# Fitting a nanobody to a proline-rich surface

How does a binder grip a surface of prolines, small side chains and scattered polar groups? Proline rings offer nonpolar surface but cannot donate a backbone hydrogen bond, while any polar group that gets buried needs a partner to replace the water it loses. This is the problem posed by a site of strands and loops on a bacterial CHRD domain-containing protein.

The target sequence is: MRGVHLAPQNNSGESGTATLTKQSDKQTKVVLAVTGGPAGVSQPVHIHKGSCAKLDPKPAYALSPLVNGKSETVVNASLDDLRKGGYAINGHKSAQQASTYVFCGELGK

The starting nanobody is: QVQLVESGGGLVQAGGSLRLSCAASGFSISTNWAHWYRQAPGKEREWVAAISPSGGSTHYADSVKGRFTISRDNAKNTVYLQMNSLKPEDTAVYYCNVEDISRDRALRFYWGQGTQVTVSA

Structure prediction before any mutation:
């Protein structure tokens, strides 16, 4: 189990935690708990290669969308790969404004 | 060329049902989350439902829980929205949305043109 801080971006006021739990040697459960987001809005969430300062714009993994501050996904990657592979989790403002990021956290920290 | 086309909208009395379809072409939806959104006149587009790539996980806005069901048929490259117990406040243009992470460069969000649903009292 590993907790990752999600810091707000672009003055969104959205912050929280991603919790990574080993499911198997090749799978990780990723649970997000975020406060400060708009009620009832589906916010896309992805894992990207890179740091929060410089993300690869092609996502490595899609997560279940964040709705009412919650997202839960089993990802086909080992916990070690996610922690050590130079990945970050980010959230997008909405599907309509997907180029605007609202939070980010680095999985190796 | 990527395209999403919604169909199945129409005029229905309150309490009635409609089934919307979203047919995708130019890419496969089987690896992607799919969504339904709606937009009533003079209002912002609001999220309605989401379904995971496999169909194993579904999510709904509070205003439609228990009445609407999102589903998918990956062999037909199609997403559905079954709308039961319709209310006048469900009147809107309904849009299909698919986020595509399989492309080479960057995340893409595809939108359909929308289908009108009108629920009369």
């Amino acid at each position: 189990m590993r907790g990752v801080h999600l810091a707000p971006q672009n003055n969104s006021g959205e912050s929280g935690t991603a919790t990574l739990t080993k499911q198997s040697d090749k799978q990780t459960k990723v649970v997000l708990a975020v406060t400060g987001g708009p009620a009832g809005v589906s916010q896309p969430v992805h894992i990207h290669k890179g740091s929060c300062a410089k993300l690869d714009p092609k996502p490595a993994y899609a997560l279940s969308p964040l709705v009412n501050g919650k997202s839960e996904t089993v990802v086909n990657a080992s916990l070690d790969d996610l922690r050590k592979g130079g990945y970050a989790i980010n959230g997008h403002k909405s599907a309509q404004q997907a180029s605007t990021y609202v939070f980010c956290g680095e999985l190796g920290k | 060329q990527v395209q999403l086309v919604e169909s199945g909208g129409g005029l229905v009395q309150a309490g009635g049902s409609l089934r919307l379809s979203c047919a995708a072409s130019g890419f496969s939806i089987s690896t992607n989350w799919a969504h339904w959104y709606r937009q009533a006149p003079g209002k912002e587009r609001e999220w309605v439902a989401a379904i995971s790539p496999s169909g194993g996980s579904t999510h709904y806005a509070d205003s439609v829980k228990g009445r609407f069901t999102i589903s998918r048929d990956n062999a037909k490259n199609t997403v559905y929205l079954q709308m039961n117990s319709l209310k006048p406040e469900d009147t809107a243009v309904y849009y299909c949305n698919v986020e595509d992470i399989s492309r080479d460069r960057a995340l893409r969000f595809y939108w359909g043109q929308g289908t009108q649903v009108t629920v009369s009292a």

The structures and binding effects described here may be plausible, but all are computed and none is measured. Residues are numbered sequentially along each chain, without an antibody numbering scheme. Each step changes the nanobody and is compared with the running best, which is at first the starting design.

## CDR3 and the target's prolines

What comes of N to W at position 97, where the CDR3 asparagine only grazes target A95? The variant is expected to be a much stronger binder and becomes the running best. W97 rests against target P44 and A95, probably covering nonpolar surface that asparagine leaves open. Elsewhere, binder D104 gains a salt bridge with target K58, and binder F109 meets target H92.

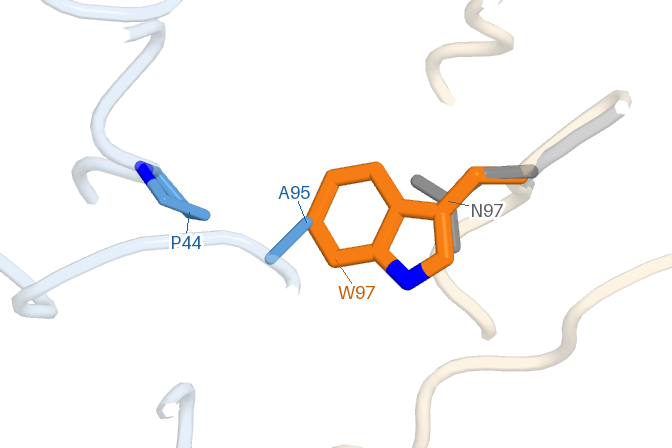
N to W at position 97, with the old side chain gray, the new one orange, and target P44 and A95 blue. In every panel, a dashed line is a polar contact in that particular model; the text counts only contacts that most of the models share.

How about I to L at position 101 with R to G at position 105? The isoleucine lies against target P59, and the arginine brushes target K58. The pair greatly underperforms in silico, and no reliable bound arrangement emerges. Altered branching or a floppier loop could be responsible.

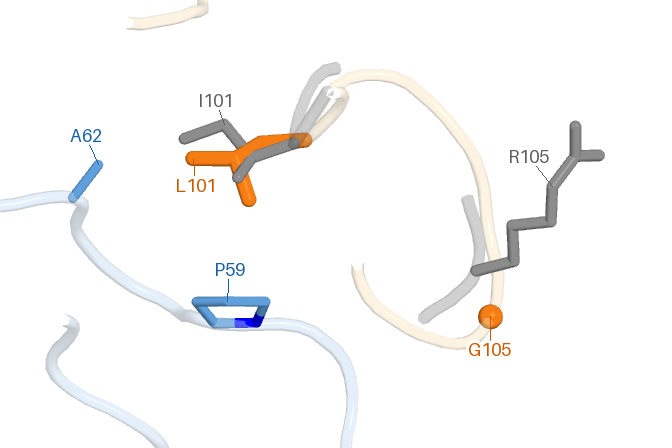
I to L at position 101 and R to G at position 105, with target P59 and A62.

What does A to E at position 106 do, given that the alanine sits on target P57? It is inferior by the score. E106 still touches that proline, but binder D104 loses its salt bridge to target K58, perhaps because a second nearby acid disturbs the pairing.

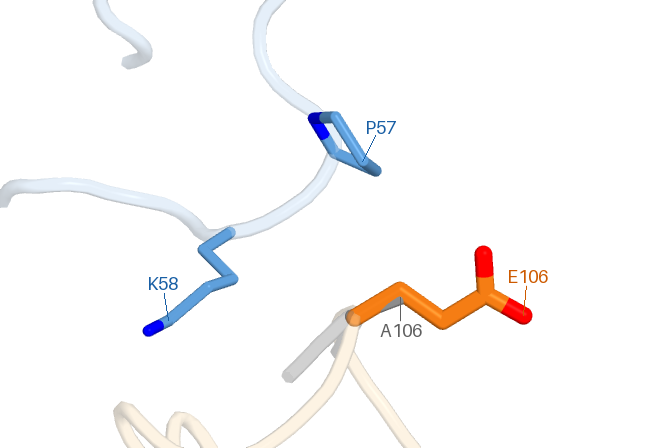
A to E at position 106, near target P57 and K58.

And L to P at position 107? The leucine nestles against target H46 and P59, and its backbone hydrogen bonds to that of target P57. This variant is expected to be a much weaker binder, and its placement is uncertain. Proline lacks an amide hydrogen and restricts the chain, so it may spoil both the backbone pairing and the side-chain fit.

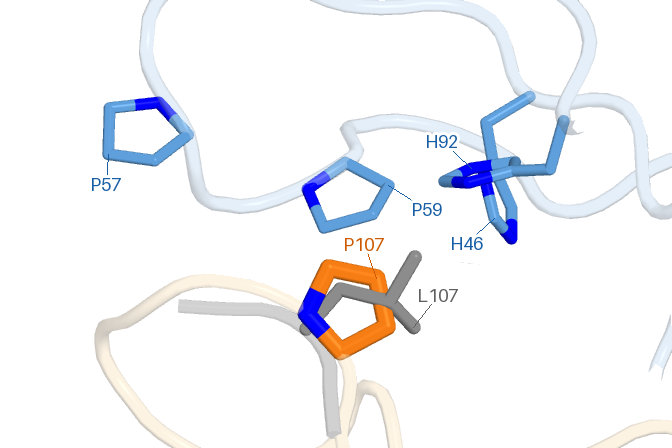
L to P at position 107, with target H46, P57, P59 and H92.

What follows from W to N at position 97 with A to P at position 106? The tryptophan covers target P44 and A95, and the alanine meets target P57. The result is far inferior by the score. P106 keeps the alanine's contact, but N97 hardly reaches target A95. Binder F109 leaves target H92, while binder W111 picks up target Q96. Losing the tryptophan probably explains much of the drop, though proline may add to it.

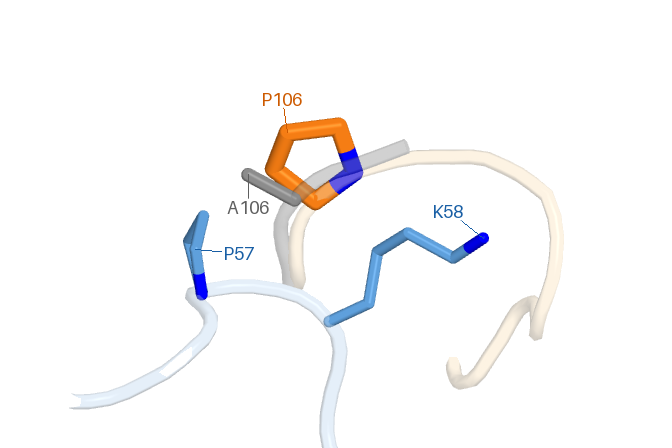
A to P at position 106, beside target P57 and K58.

## Around target H46, P59 and P65

How does the design respond to E to P at position 99 and F to L at position 109? The glutamate touches and hydrogen bonds to target H46, while the phenylalanine contacts target P44, H46, H92 and A98. In silico, it underperforms by a wide margin. No dependable complex is predicted. A polar partner and an aromatic ring disappear together, so their costs cannot be separated.

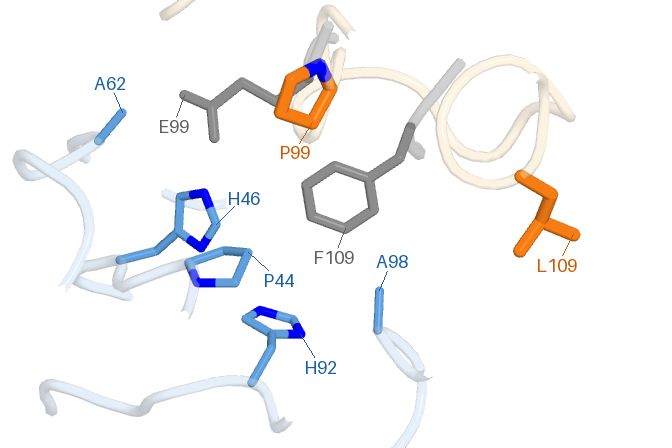
E to P at position 99 and F to L at position 109, laid onto the earlier pose with target P44, H46, H92 and A98.

What about I to V at position 101, where the isoleucine leans on target P59? The variant is expected to be a weaker binder. Valine touches the same proline, so the contacts alone do not explain this, although a side chain one carbon smaller may bury less surface.

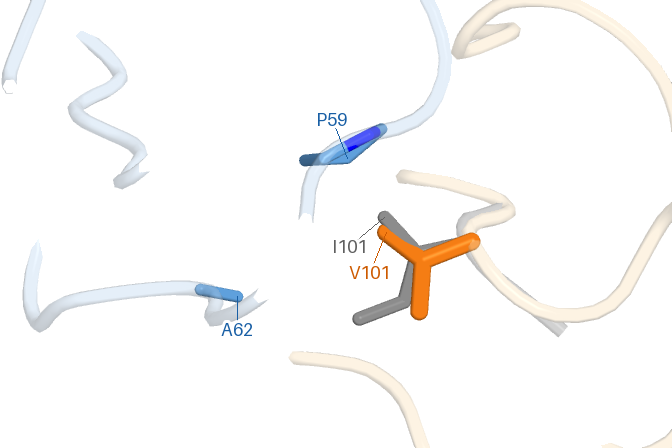
I to V at position 101, with target P59 and A62.

What happens with H to N at position 35 and L to F at position 107? The CDR1 histidine lies on target P65, and the leucine engages target H46, P57 and P59. By the score, the pair is far inferior. The nanobody cannot be placed with confidence. Asparagine may cover too little, or phenylalanine may be too bulky.

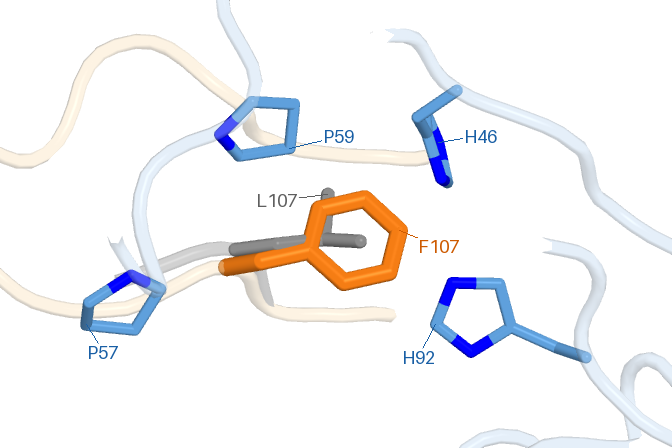
L to F at position 107, among target H46, P57, P59 and H92.

Where do E to T at position 99 and D to E at position 104 lead? The old residues form the hydrogen bond to target H46 and the salt bridge to target K58, respectively. The variant underperforms heavily in silico, with no trustworthy pose. Since position 104 keeps its charge, the shorter, neutral threonine is the likelier cause, though this step does not isolate it.

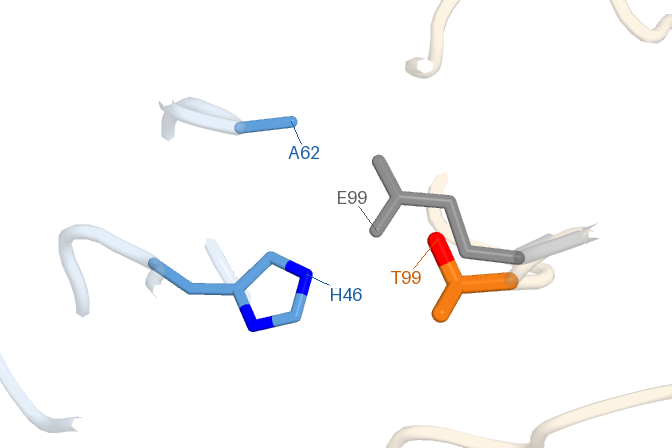
E to T at position 99, with target H46 and A62.

What of N to G at position 32 alongside W to N at position 97? Binder N32 has no lasting target contact, whereas the tryptophan rests on target P44 and A95. The design is inferior by the score. G32 also stays out of the interface, and N97 only skims target A95, which again suggests that the large ring is useful.

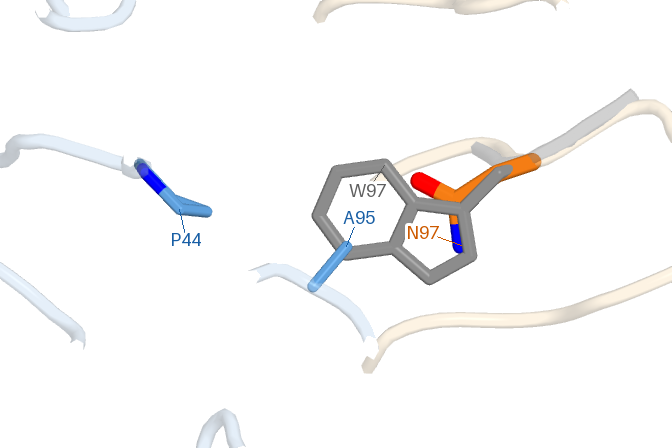
W to N at position 97, facing target P44 and A95.

How does L to D at position 107 fare, replacing the leucine that lies on target H46 and P59 and bonds to the backbone of target P57? A much weaker binder is expected. D107 makes no steady contact, and binder D104 and A106 let go of target K58 and P57. Binder R108 now bonds to the target P57 backbone and touches target P59, while binder W111 reaches target Q96. The loop seems to shift rather than bury a charge.

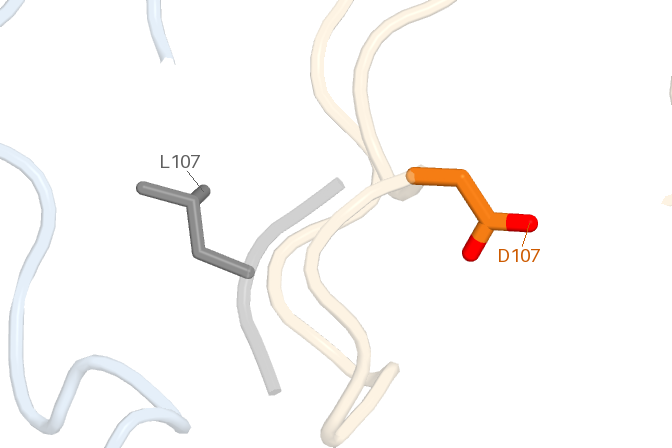
L to D at position 107, with the earlier binder laid onto the new pose.

What does H to I at position 35 do by itself, where the histidine meets target P65? It greatly underperforms in silico, and the binding geometry is unresolved. Hydrophobicity alone is apparently not enough beside this proline. Histidine's flat shape or its polar nitrogens may matter.

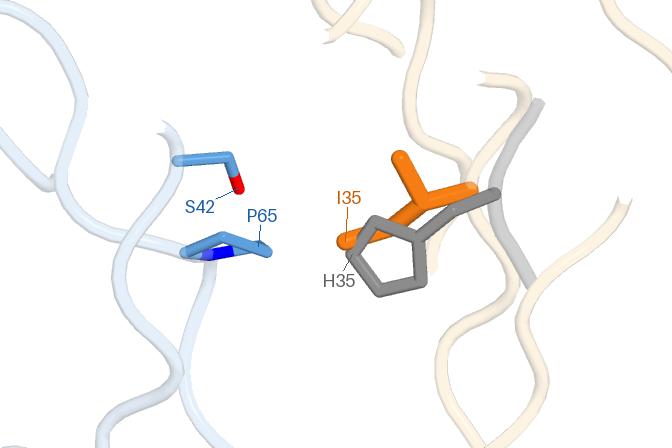
H to I at position 35, with target S42 and P65.

What results from E to Q at position 99 with R to H at position 105? The glutamate hydrogen bonds to target H46, and the arginine just reaches target K58. The variant is far inferior by the score and has no convincing bound pose. Glutamine keeps glutamate's size without its charge, hinting that the charge matters, but the other change may contribute.

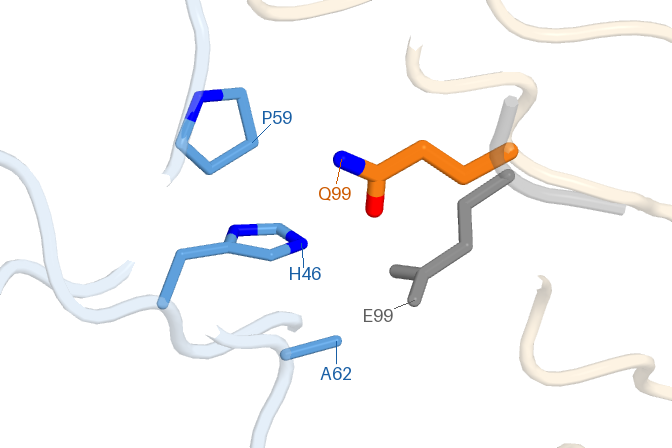
E to Q at position 99, superimposed on the earlier pose with target H46, P59 and A62.

## The target stretch from P57 to P65

What about H to W at position 35 with D to G at position 104? The histidine touches target P65, and the aspartate pairs with target K58. This design is expected to be a far weaker binder. W35 keeps the proline contact and adds a hydrogen bond to target S42, but G104 scarcely meets target K58, and binder F109 loses target H92. The missing salt bridge, a looser loop or crowding by tryptophan could outweigh the new bond.

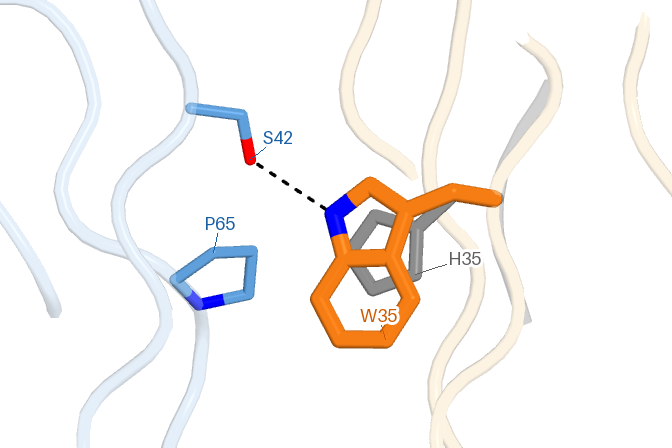
H to W at position 35, beside target S42 and P65.

How do W to Y at position 33 and W to N at position 97 work together? Binder W33 spans target A62 through P65, and binder W97 covers target P44 and A95. The combination underperforms sharply in silico. Y33 retains target A62, L63 and S64 but misses P65, and N97 has no stable contact. Binder Y37 and F109 also lose target A95 and H92, respectively. Shrinking both side chains may loosen the surrounding interface.

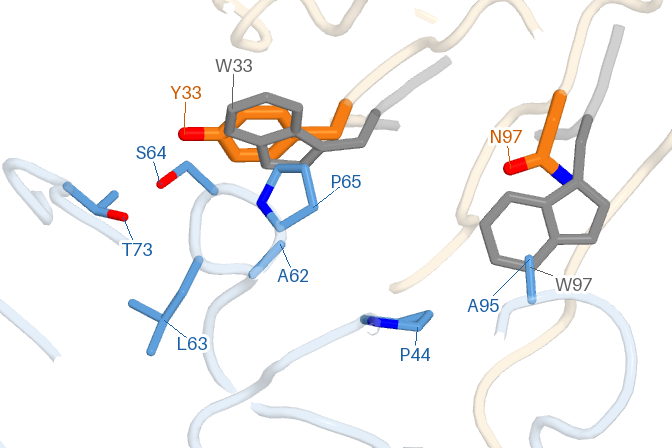
W to Y at position 33 and W to N at position 97, with target P44, A62 through P65, and A95.

And H to Y at position 59 with E to Q at position 99? The binder's CDR2 histidine sits against target S64, and the glutamate bonds to target H46. The pair is much inferior by the score, and its contacts cannot be read reliably. The recurring loss of glutamate is a plausible cause, which leaves tyrosine's own effect unknown.

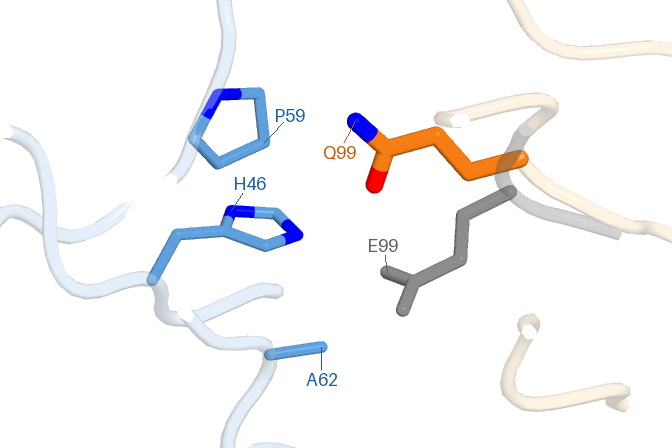
E to Q at position 99, laid onto the earlier pose near target H46, P59 and A62.

What does L to G at position 107 do, where leucine contacts target H46 and P59 and pairs with the target P57 backbone? The variant is expected to be a much weaker binder, and no clear pose is found. Glycine could still make a backbone bond, so leucine's side chain probably supplies packing and helps hold the loop in place.

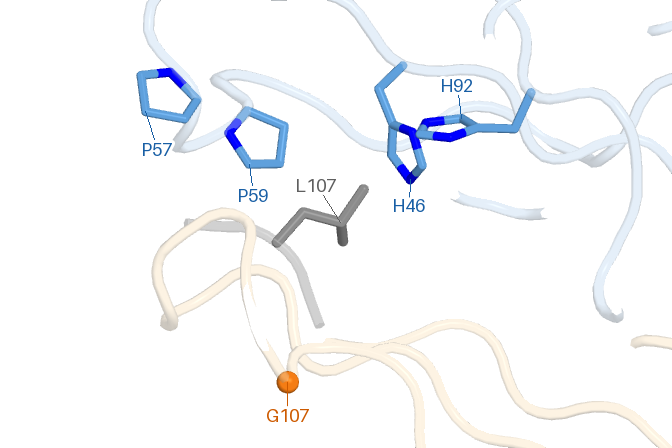
L to G at position 107, overlaid on the earlier pose with target H46, P57, P59 and H92.

What comes of W to Y at position 33 with I to W at position 101? The old tryptophan lies along target A62 through P65, and the isoleucine touches target P59. The design outperforms the running best in silico, and both changes are carried forward. Y33 keeps that whole stretch and adds a hydrogen bond to the backbone of target S64, while W101 extends across target P59, A60, Y61 and A62. The gain could come from the new bond, the broader coverage or both.

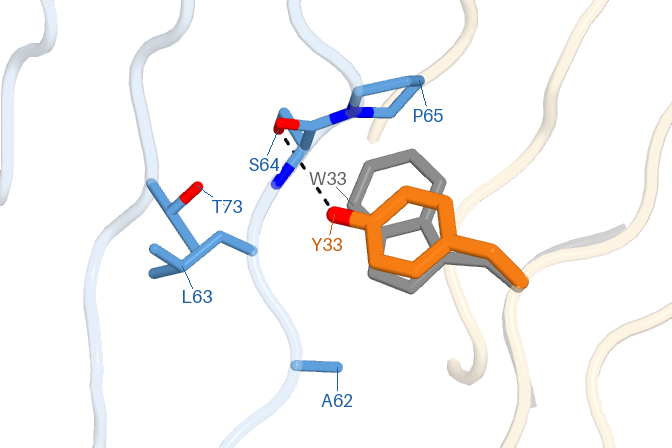
W to Y at position 33, with target A62, L63, S64, P65 and T73.

What happens with S to D at position 28 and R to G at position 103, where neither old residue holds a steady target contact? The variant is superior by the score and becomes the running best. D28 still has no regular partner, but the backbone of G103 hydrogen bonds to target K58. Glycine may let the loop approach that lysine, and a less positive binder may also help. Neither change is tested alone.

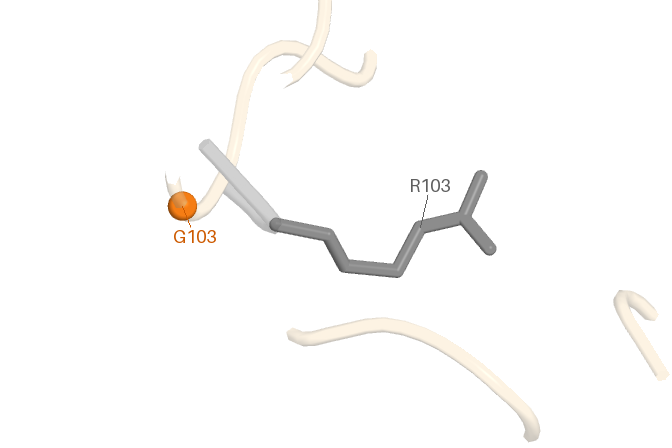
R to G at position 103 in the nanobody's CDR3.

## The whole interface

The best design overall is: QVQLVESGGGLVQAGGSLRLSCAASGFDISTNYAHWYRQAPGKEREWVAAISPSGGSTHYADSVKGRFTISRDNAKNTVYLQMNSLKPEDTAVYYCWVEDWSGDRALRFYWGQGTQVTVSA

It carries D28, Y33, W97, W101 and G103. Its interface is modelled with confidence, and it is expected to be a much stronger binder than the starting nanobody.

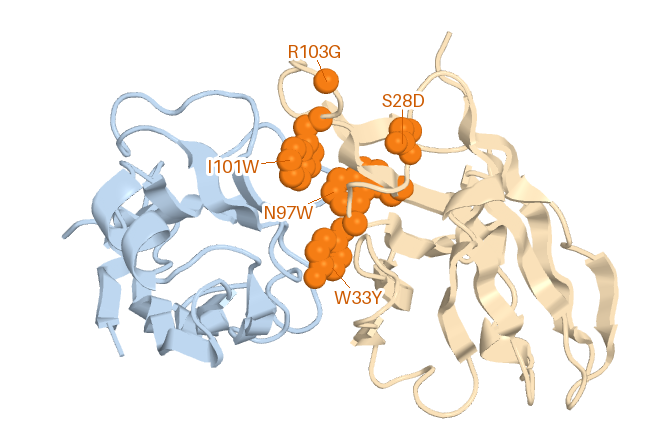
The final complex, with the target pale blue, the binder pale orange, and side chains that differ from the start as orange spheres.

The predictions favor broad aromatic side chains over this target's prolines and small residues. The clearest case is binder W97 on target P44 and A95, the only gain traced to a single change. Binder Y33 and W101 are favored as a pair along target K58 through P65, and binder F109 contributes another ring against target P44, H92 and A98.

They also favor keeping binder H35 against target P65, and binder L107 against target H46 and P59 with its backbone bond to target P57. Binder E99 appears to be the preferred partner for target H46, though it is only ever replaced alongside another change. Near target K58, a flexible glycine at binder position 103 is favored in company with D28.

The changes to avoid, by these predictions, are proline, glycine or aspartate at binder position 107, isoleucine at 35, glutamate at 106, valine at 101 and a return to asparagine at 97.